# Substitutions in a nanobody designed against a BFN domain-containing protein

Target, a BFN domain-containing protein from Bacteroidota: MSEKIQLNIIGLTTGHSQKNSYTLILGEVEGDLKLPVVIGSYEAQSIALVIEGLKPQRPLTHDLMFDLIEKYDVVLKEVVIDNLVEGVFYAKLITEREGITFDIDSRTSDAIALALRANCPIYTYKNILDDAGIIYEKEVSEPEAPQHKKESKPKSSKNDLSTLSIEKLNLELEKAIQVEDYDKAALIRDEINKRV

Starting nanobody, numbered sequentially along its chain: QVQLQESGGGLVQAGGSLRLSCTYSGQMFVVSSVGWFRQAPGKERETVATIFMMFGGTQYADAVKGRFTISRDNAKDTVYLEMNSLKPEDTAVYYCASRRFSSPTKEFDNWGQGTQVTVSS

The two are predicted to dock like this:
Amino acid sequence: MSEKIQLNIIGLTTGHSQKNSYTLILGEVEGDLKLPVVIGSYEAQSIALVIEGLKPQRPLTHDLMFDLIEKYDVVLKEVVIDNLVEGVFYAKLITEREGITFDIDSRTSDAIALALRANCPIYTYKNILDDAGIIYEKEVSEPEAPQHKKESKPKSSKNDLSTLSIEKLNLELEKAIQVEDYDKAALIRDEINKRV
Amino acid sequence: QVQLQESGGGLVQAGGSLRLSCTYSGQMFVVSSVGWFRQAPGKERETVATIFMMFGGTQYADAVKGRFTISRDNAKDTVYLEMNSLKPEDTAVYYCASRRFSSPTKEFDNWGQGTQVTVSS
Repeated sequence: MSEKIQLNIIGLTTGHSQKNSYTLILGEVEGDLKLPVVIGSYEAQSIALVIEGLKPQRPLTHDLMFDLIEKYDVVLKEVVIDNLVEGVFYAKLITEREGITFDIDSRTSDAIALALRANCPIYTYKNILDDAGIIYEKEVSEPEAPQHKKESKPKSSKNDLSTLSIEKLNLELEKAIQVEDYDKAALIRDEINKRV
Repeated sequence: QVQLQESGGGLVQAGGSLRLSCTYSGQMFVVSSVGWFRQAPGKERETVATIFMMFGGTQYADAVKGRFTISRDNAKDTVYLEMNSLKPEDTAVYYCASRRFSSPTKEFDNWGQGTQVTVSS
């Protein structure tokens, strides 16, 4: 099923377990599924600047890219998150020049940064949203633990998830969503998606 | 939904200082900005200061630049408005409000109850 589903930006959060990374939360315009995407700090800043209407003194990379697009009379018509392979999201820029359409491969973060500058829609496909989307329907966060165990200091254990079964990964995903740890939720989802 | 609760209002003499607090709860990842607004009797509500929650950018109304400071303390889930060199014309009800990333109008659409600040001469 390749139904196109429109997304909007729902939120942006920092991850305590991964320095210099951010989680961009995309949501269905007409639904409850959310798509968390881990992005770099420079791309997160680029996105946030546009959302807040802040203009840097000098153009940043995505400003320059958009200037080039416009100077050469290219129209960015839409962006599509069109594939997910081993935890990596792929996007396409759907561009047009002189009546001819070109699809250009892009990281999702770059595609969204350009879409915001162009004020064009952001899409994904239903199968990607079904595979990687997360539902969050609780109106009030449940306390996850009335007594928080003191977590040890973060250690570089980025591959701990690779040792868990799919069943355990799904349990950990549910827990991460319940405590609104979307950075962790995205890591767990990416690990699940690696396993065919 | 995010809930906002203001505190710290009161009576203060001209030249004095107050710190307002806006404590928030709920799904803060949806909030792009928090702002302080004020409304004096018989006047329109006006923006005082805003803060971008992710990267900390701030904006101030001209009337308060250099006197007021907006800041955030993530550990306490609180946004502050530090008000210095207060003047009688700063007398108003002060509101905390939030704006969501997904807001189509980019307007602040979630408001607290307000706290009274009165500056006497």

Nothing here is measured in a laboratory: the structures are computed, and each effect is judged from the predicted interface.

(1) F29W+V30Y+S32D is predicted to weaken binding relative to the starting design. In CDR1, Phe29 originally makes a backbone hydrogen bond with target Leu12 and rests against target Ile25 and Tyr182, while Ser32 hydrogen-bonds to target Glu52. The variant cannot be placed reliably. Larger rings may crowd the loop and aspartate may repel the glutamate, but these effects are not separated.

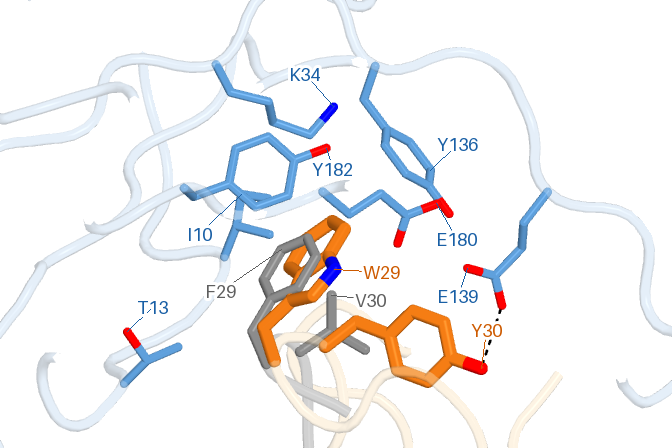
F29W and V30Y near target Ile10, Thr13, Tyr136 and Tyr182, with old side chains gray, new ones orange and target residues blue. Only one of the repeated predictions is pictured each time, with dashes for its possible hydrogen bonds; some don't hold up in repeat predictions, and the text doesn't count them.

(2) S32H+S33N+M54V also weakens predicted binding. It replaces both serines that hydrogen-bond to target Glu52 and shortens CDR2 Met54, which lies against target Leu12, Thr13 and Tyr22. With no dependable pose, the loss cannot be assigned to one substitution.

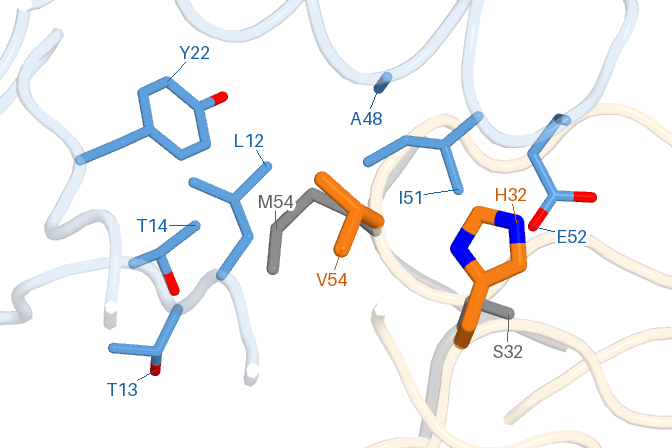
M54V and S32H, laid onto the earlier pose, with target Leu12, Thr13, Tyr22 and Glu52.

(3) S32K alone is predicted to weaken binding. Lysine could in principle replace the serine's hydrogen bond to target Glu52 with a salt bridge, yet the model finds no convincing placement. Position 32 may lack room for a long side chain, whatever its charge.

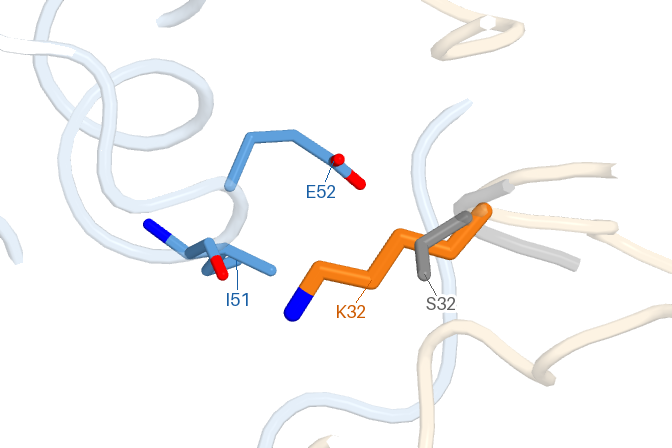
S32K, laid onto the earlier pose, with target Ile51 and Glu52.

(4) F101W is predicted to strengthen binding and becomes the incumbent. In CDR3, Phe101 contacts target Ile10, Gly11, Leu12 and Ile51. Tryptophan trades target Ile10 for Ile9 and also reaches Ala48 on the target helix, plausibly covering more nonpolar surface between strand and helix. The pose shifts, bringing binder Phe52 against target Leu54.

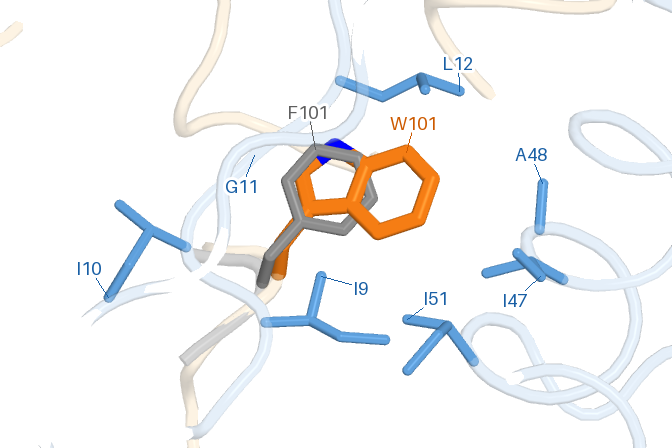
F101W with target Ile9, Gly11, Leu12, Ala48 and Ile51.

(5) With S33Y+F55A+W101F, predicted binding falls sharply. The variant undoes the tryptophan, puts a large ring beside target Glu52, and removes the CDR2 Phe55 ring from target Leu12, Tyr22, Ala44, Gln45 and Ala48. No reliable complex emerges, and lost nonpolar contact is a likely contributor.

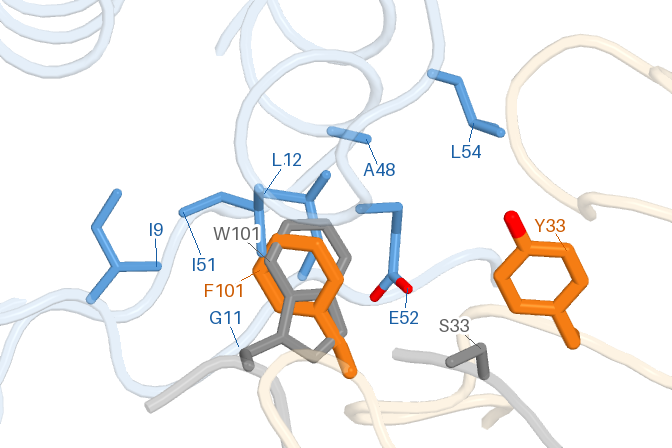
W101F and S33Y with target Leu12, Ala48, Ile51 and Glu52.

(6) M28R+F52H+W101I strengthens predicted binding and replaces the incumbent. Arg28 grazes target Leu12, Thr13, Thr14 and His16, where methionine had no steady contact. His52 only brushes target Glu52, giving up the phenylalanine's packing, and Ile101 sits against target Gly11, Ala48, Ile51 and Glu52. As the pose shifts, the backbone hydrogen bond with target Leu12 passes from Phe29 to Val30, and Met54 leaves target Leu12 and Thr13. The gain may reflect this reseating of the loops, and no single substitution can claim it.

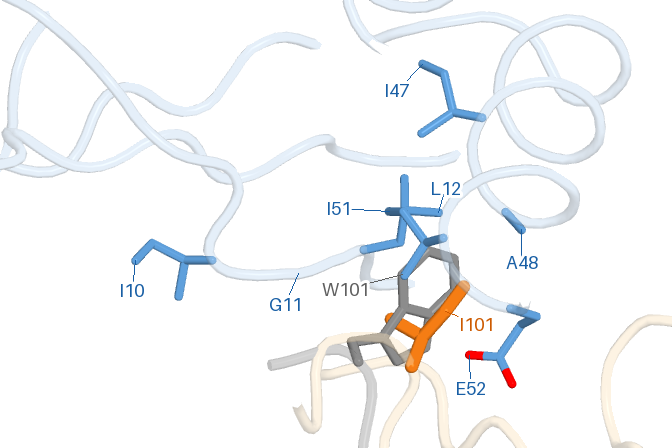
W101I with target Gly11, Ala48, Ile51 and Glu52.

(7) G26D+R28G+F29V is predicted to weaken binding. Phe29 had covered target Ile10, Gly11, Thr13, Ile25 and Tyr182, whereas valine only skims target Thr14, Val179 and Glu180. Asp26 and Gly28 make glancing contacts. Val30 loses its backbone hydrogen bond and its contact with target Tyr22, suggesting that the altered CDR1 no longer holds to the target strand.

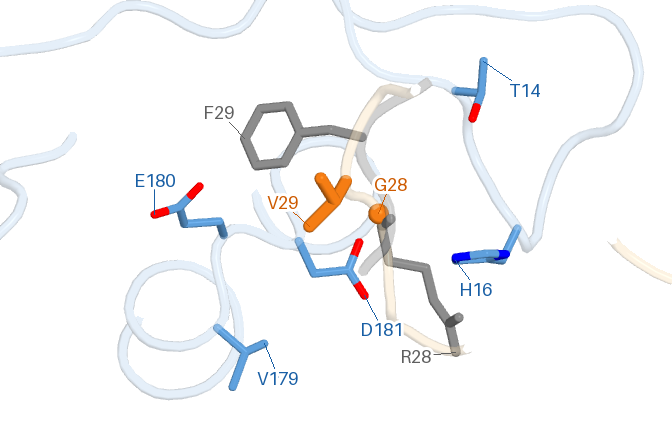
F29V and R28G, with the old binder laid onto the new pose, near target Thr14, His16, Val179 and Glu180.

(8) For S102G, the prediction is weaker binding. CDR3 Ser102 rests against target Ile10, while glycine makes only faint contact with target Ile10, Ile51 and Glu52. In this setting, nothing appears to make up for the lost packing.

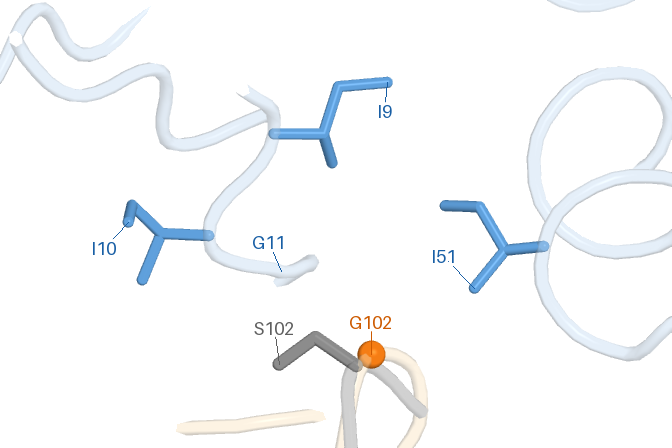
S102G with target Ile9, Ile10, Gly11 and Ile51.

(9) R28Y+S32N+F55Y is predicted to weaken binding greatly, and its pose is unresolved. Arg28 and Ser32 make only light contacts in the incumbent, but Phe55 now lies on target Gln45, Ala48, Leu49 and Leu54. A hydroxyl may suit this largely nonpolar patch poorly, and asparagine may crowd position 32.

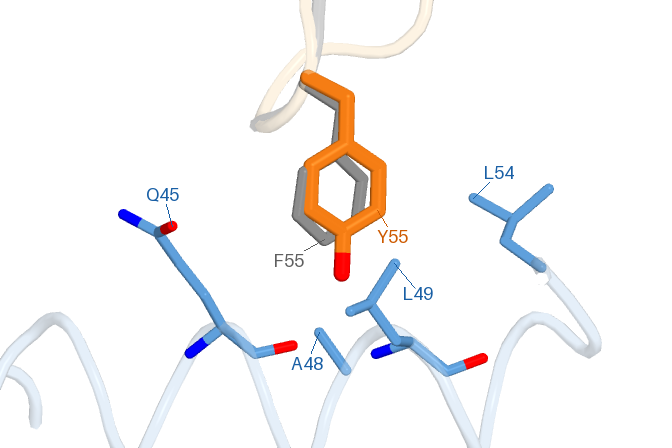
F55Y, laid onto the earlier pose, with target Gln45, Ala48, Leu49 and Leu54.

(10) V31I+R99Y+S102G is predicted to strengthen binding and is carried forward. Position 31 has no steady target contact before or after. Tyr99 gives up the arginine's salt bridge with target Glu52, and Gly102 again loses the packing against target Ile10. However, the pose shifts: Ser32 regains its hydrogen bond to target Glu52, Arg100 bonds to the backbone of target Ile10, and Ile101 exchanges target Ala48 for Leu12. These gains may outweigh the losses. Since S102G alone was unfavorable in the model, the benefit seems to need one or both of its partners.

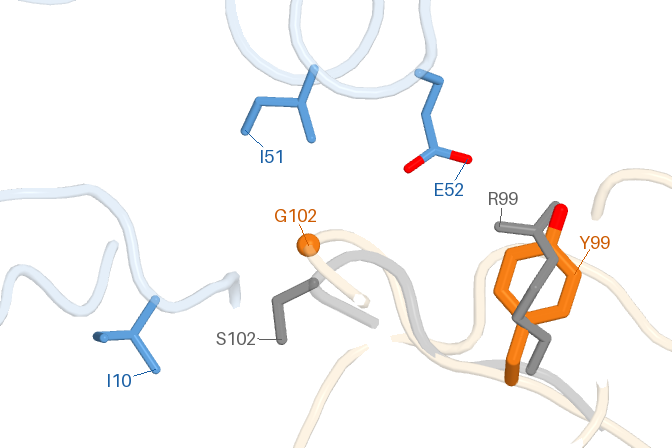
S102G and R99Y, with the old binder laid onto the new pose, beside target Ile10, Ile51 and Glu52.

(11) V30M+H52R+R100M causes a large drop in predicted binding. Each replaced residue makes a hydrogen bond in the incumbent: Val30 through its backbone to target Leu12, His52 to target Glu52, and Arg100 to the backbone of target Ile10. The variant has no trustworthy pose. Methionine cannot supply arginine's side-chain donors, and longer residues at 30 and 52 may fit poorly.

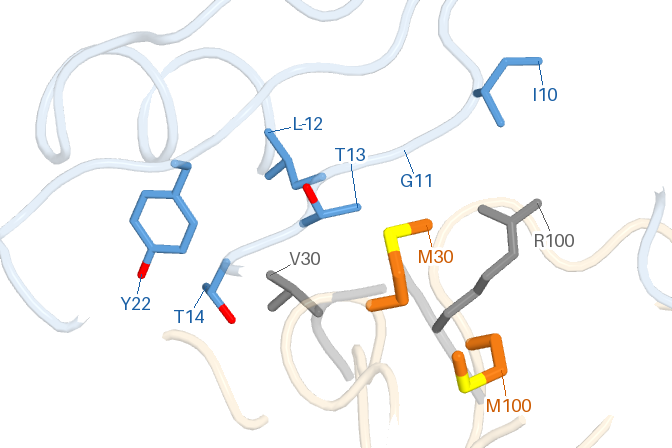
V30M and R100M, laid onto the earlier pose, with target Ile10, Leu12, Thr13 and Tyr22.

(12) R28M+H52F+F55L is predicted to bind much more weakly, again without a settled pose. Arg28 is only lightly engaged, but phenylalanine at 52 cannot keep the hydrogen bond to target Glu52, and leucine at 55 offers the target helix less surface. Either CDR2 substitution could contribute.

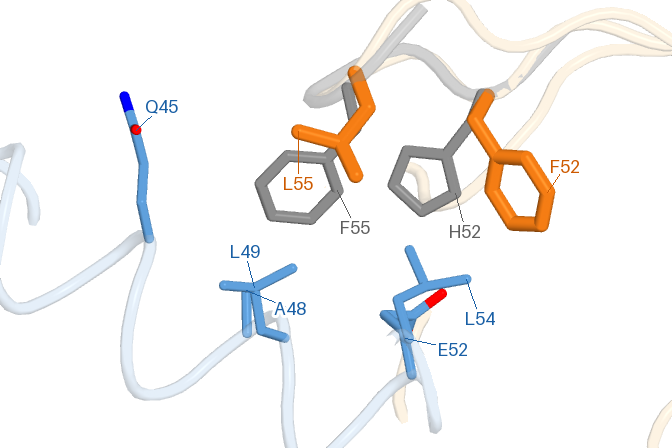
F55L and H52F, laid onto the earlier pose, with target Gln45, Leu49, Glu52 and Leu54.

(13) S33N strengthens predicted binding and gives a new incumbent. Ser33 has no steady target contact by this stage, and asparagine just reaches target Glu52. So faint a contact does not explain the gain. The same substitution appeared in variant 2, whose predicted loss may therefore stem from its partners or the earlier background.

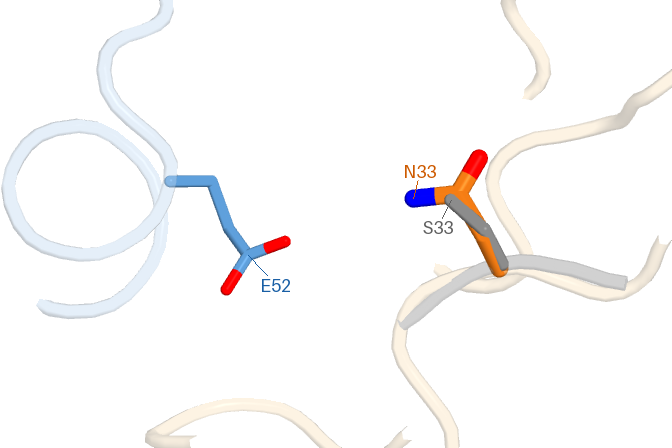
S33N with target Glu52.

(14) R28I+Y99R+I101F is predicted to weaken binding substantially. Ile28 loses the contact that Arg28 now makes with target Tyr136. Arg99 restores the salt bridge with target Glu52, the Gly102 backbone also bonds to that glutamate, and Phe101 adds target Gly11 to the isoleucine's contacts. Yet the pose shifts, and the hydrogen bonds from Ser32, His52 and Arg100 disappear. The new interactions apparently do not repay the loss of that network.

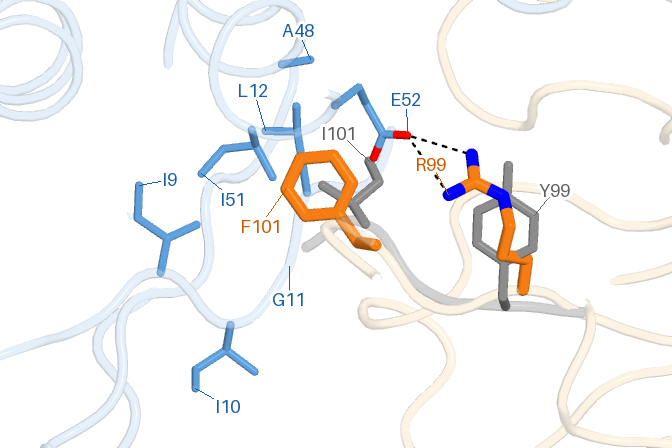
I101F and Y99R, with the old binder laid onto the new pose, near target Gly11, Leu12, Ile51 and Glu52.

(15) F55L by itself greatly weakens predicted binding. Leucine keeps target Gln45 and Leu49 but no longer reaches target Ala48 or Leu54. Elsewhere, His52 and Ile101 lose their interactions with target Glu52, and Met54 leaves target Ala48. The broad phenyl ring thus seems to brace neighboring contacts, and its removal could account for much of the result in variant 12.

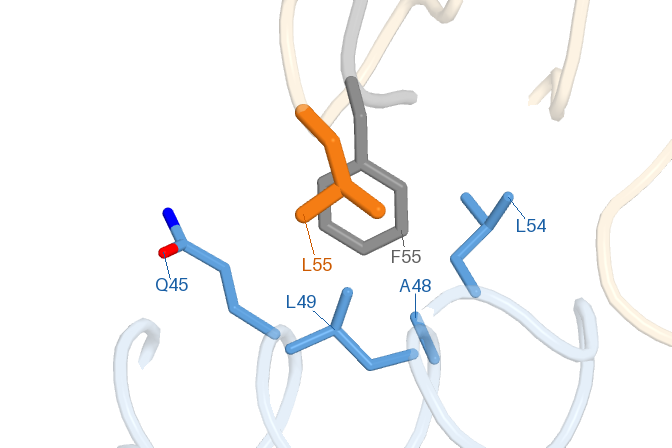
F55L with target Gln45, Ala48, Leu49 and Leu54.

(16) S32A leaves predicted binding essentially unchanged, and the incumbent keeps serine. Alanine cannot make the side-chain hydrogen bond to target Glu52, and Ile101 also loses contact with that residue. Since every variant with a larger residue at 32 fares worse in the model, small size may matter more here than the hydroxyl.

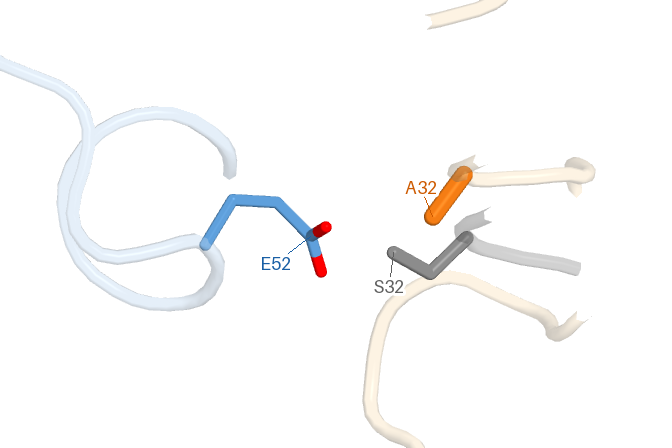
S32A with target Glu52.

(17) With V30Q+F55M+K106W, much weaker binding is predicted. Glutamine puts a polar group where Val30 meets target Leu12, Thr13 and Tyr22, methionine replaces the ring at 55, and tryptophan displaces CDR3 Lys106, which hydrogen-bonds to the backbone of target Ile51. The placement is too uncertain to show which matters most.

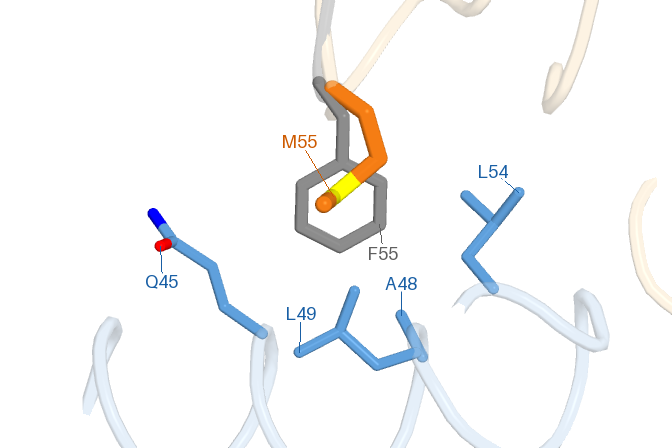
F55M, laid onto the earlier pose, with target Gln45, Ala48, Leu49 and Leu54.

(18) H52F+F55L+Y99R is predicted to weaken binding severely and yields no credible complex. It removes His52, which bonds to target Glu52 and rests on target Leu54, and repeats F55L, already costly alone. Restoring an arginine that could pair with target Glu52 does not compensate.

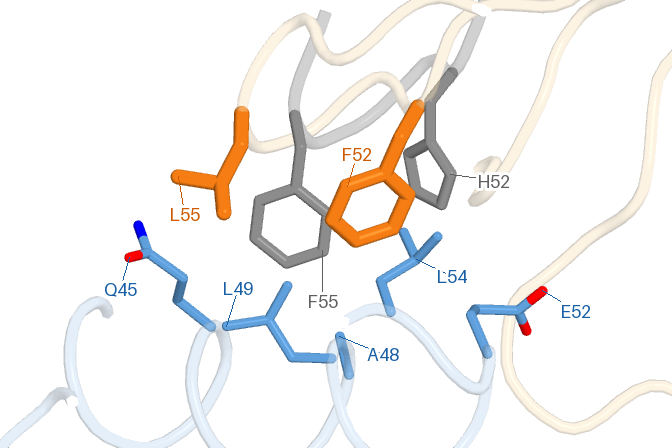
F55L and H52F with target Gln45, Ala48, Leu49, Glu52 and Leu54.

The best design overall is variant 13, which differs from the start by M28R+V31I+S33N+F52H+R99Y+F101I+S102G. It is predicted to bind far more strongly than the starting nanobody, and its interface is modelled with confidence.

Final sequence: QVQLQESGGGLVQAGGSLRLSCTYSGQRFVISNVGWFRQAPGKERETVATIHMMFGGTQYADAVKGRFTISRDNAKDTVYLEMNSLKPEDTAVYYCASYRIGSPTKEFDNWGQGTQVTVSS

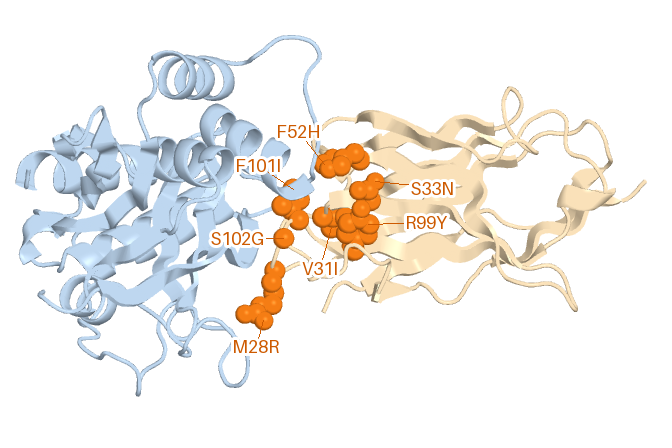
The final complex, with the target pale blue, the binder pale orange and side chains that differ from the start as orange spheres.

Against this target, the predictions favor nonpolar coverage of the strand from Ile10 to Thr13 and the helix from Gln45 to Glu52. On the strand side, binder Phe29 supplies a ring and Val30 a compact side chain and a backbone hydrogen bond, with Arg28 against target Tyr136. On the helix, binder Met54 and Phe55 provide the cover, and phenylalanine at 55 is the clearest requirement. A sizeable hydrophobic residue at 101 spans the two surfaces: tryptophan is favored over phenylalanine in isolation, and isoleucine serves in the final combination.

Around target Glu52, the predictions favor a small residue at 32, asparagine at 33 and a hydrogen-bonding histidine at 52, while the salt bridge from 99 is dispensable. Binder Arg100 and Lys106 bond to the target backbone, although neither they nor His52 are tested singly. The predictions argue against enlarging position 32, replacing Phe55, stripping the large side chains from CDR1, or pursuing a salt bridge at the expense of the surrounding hydrogen bonds.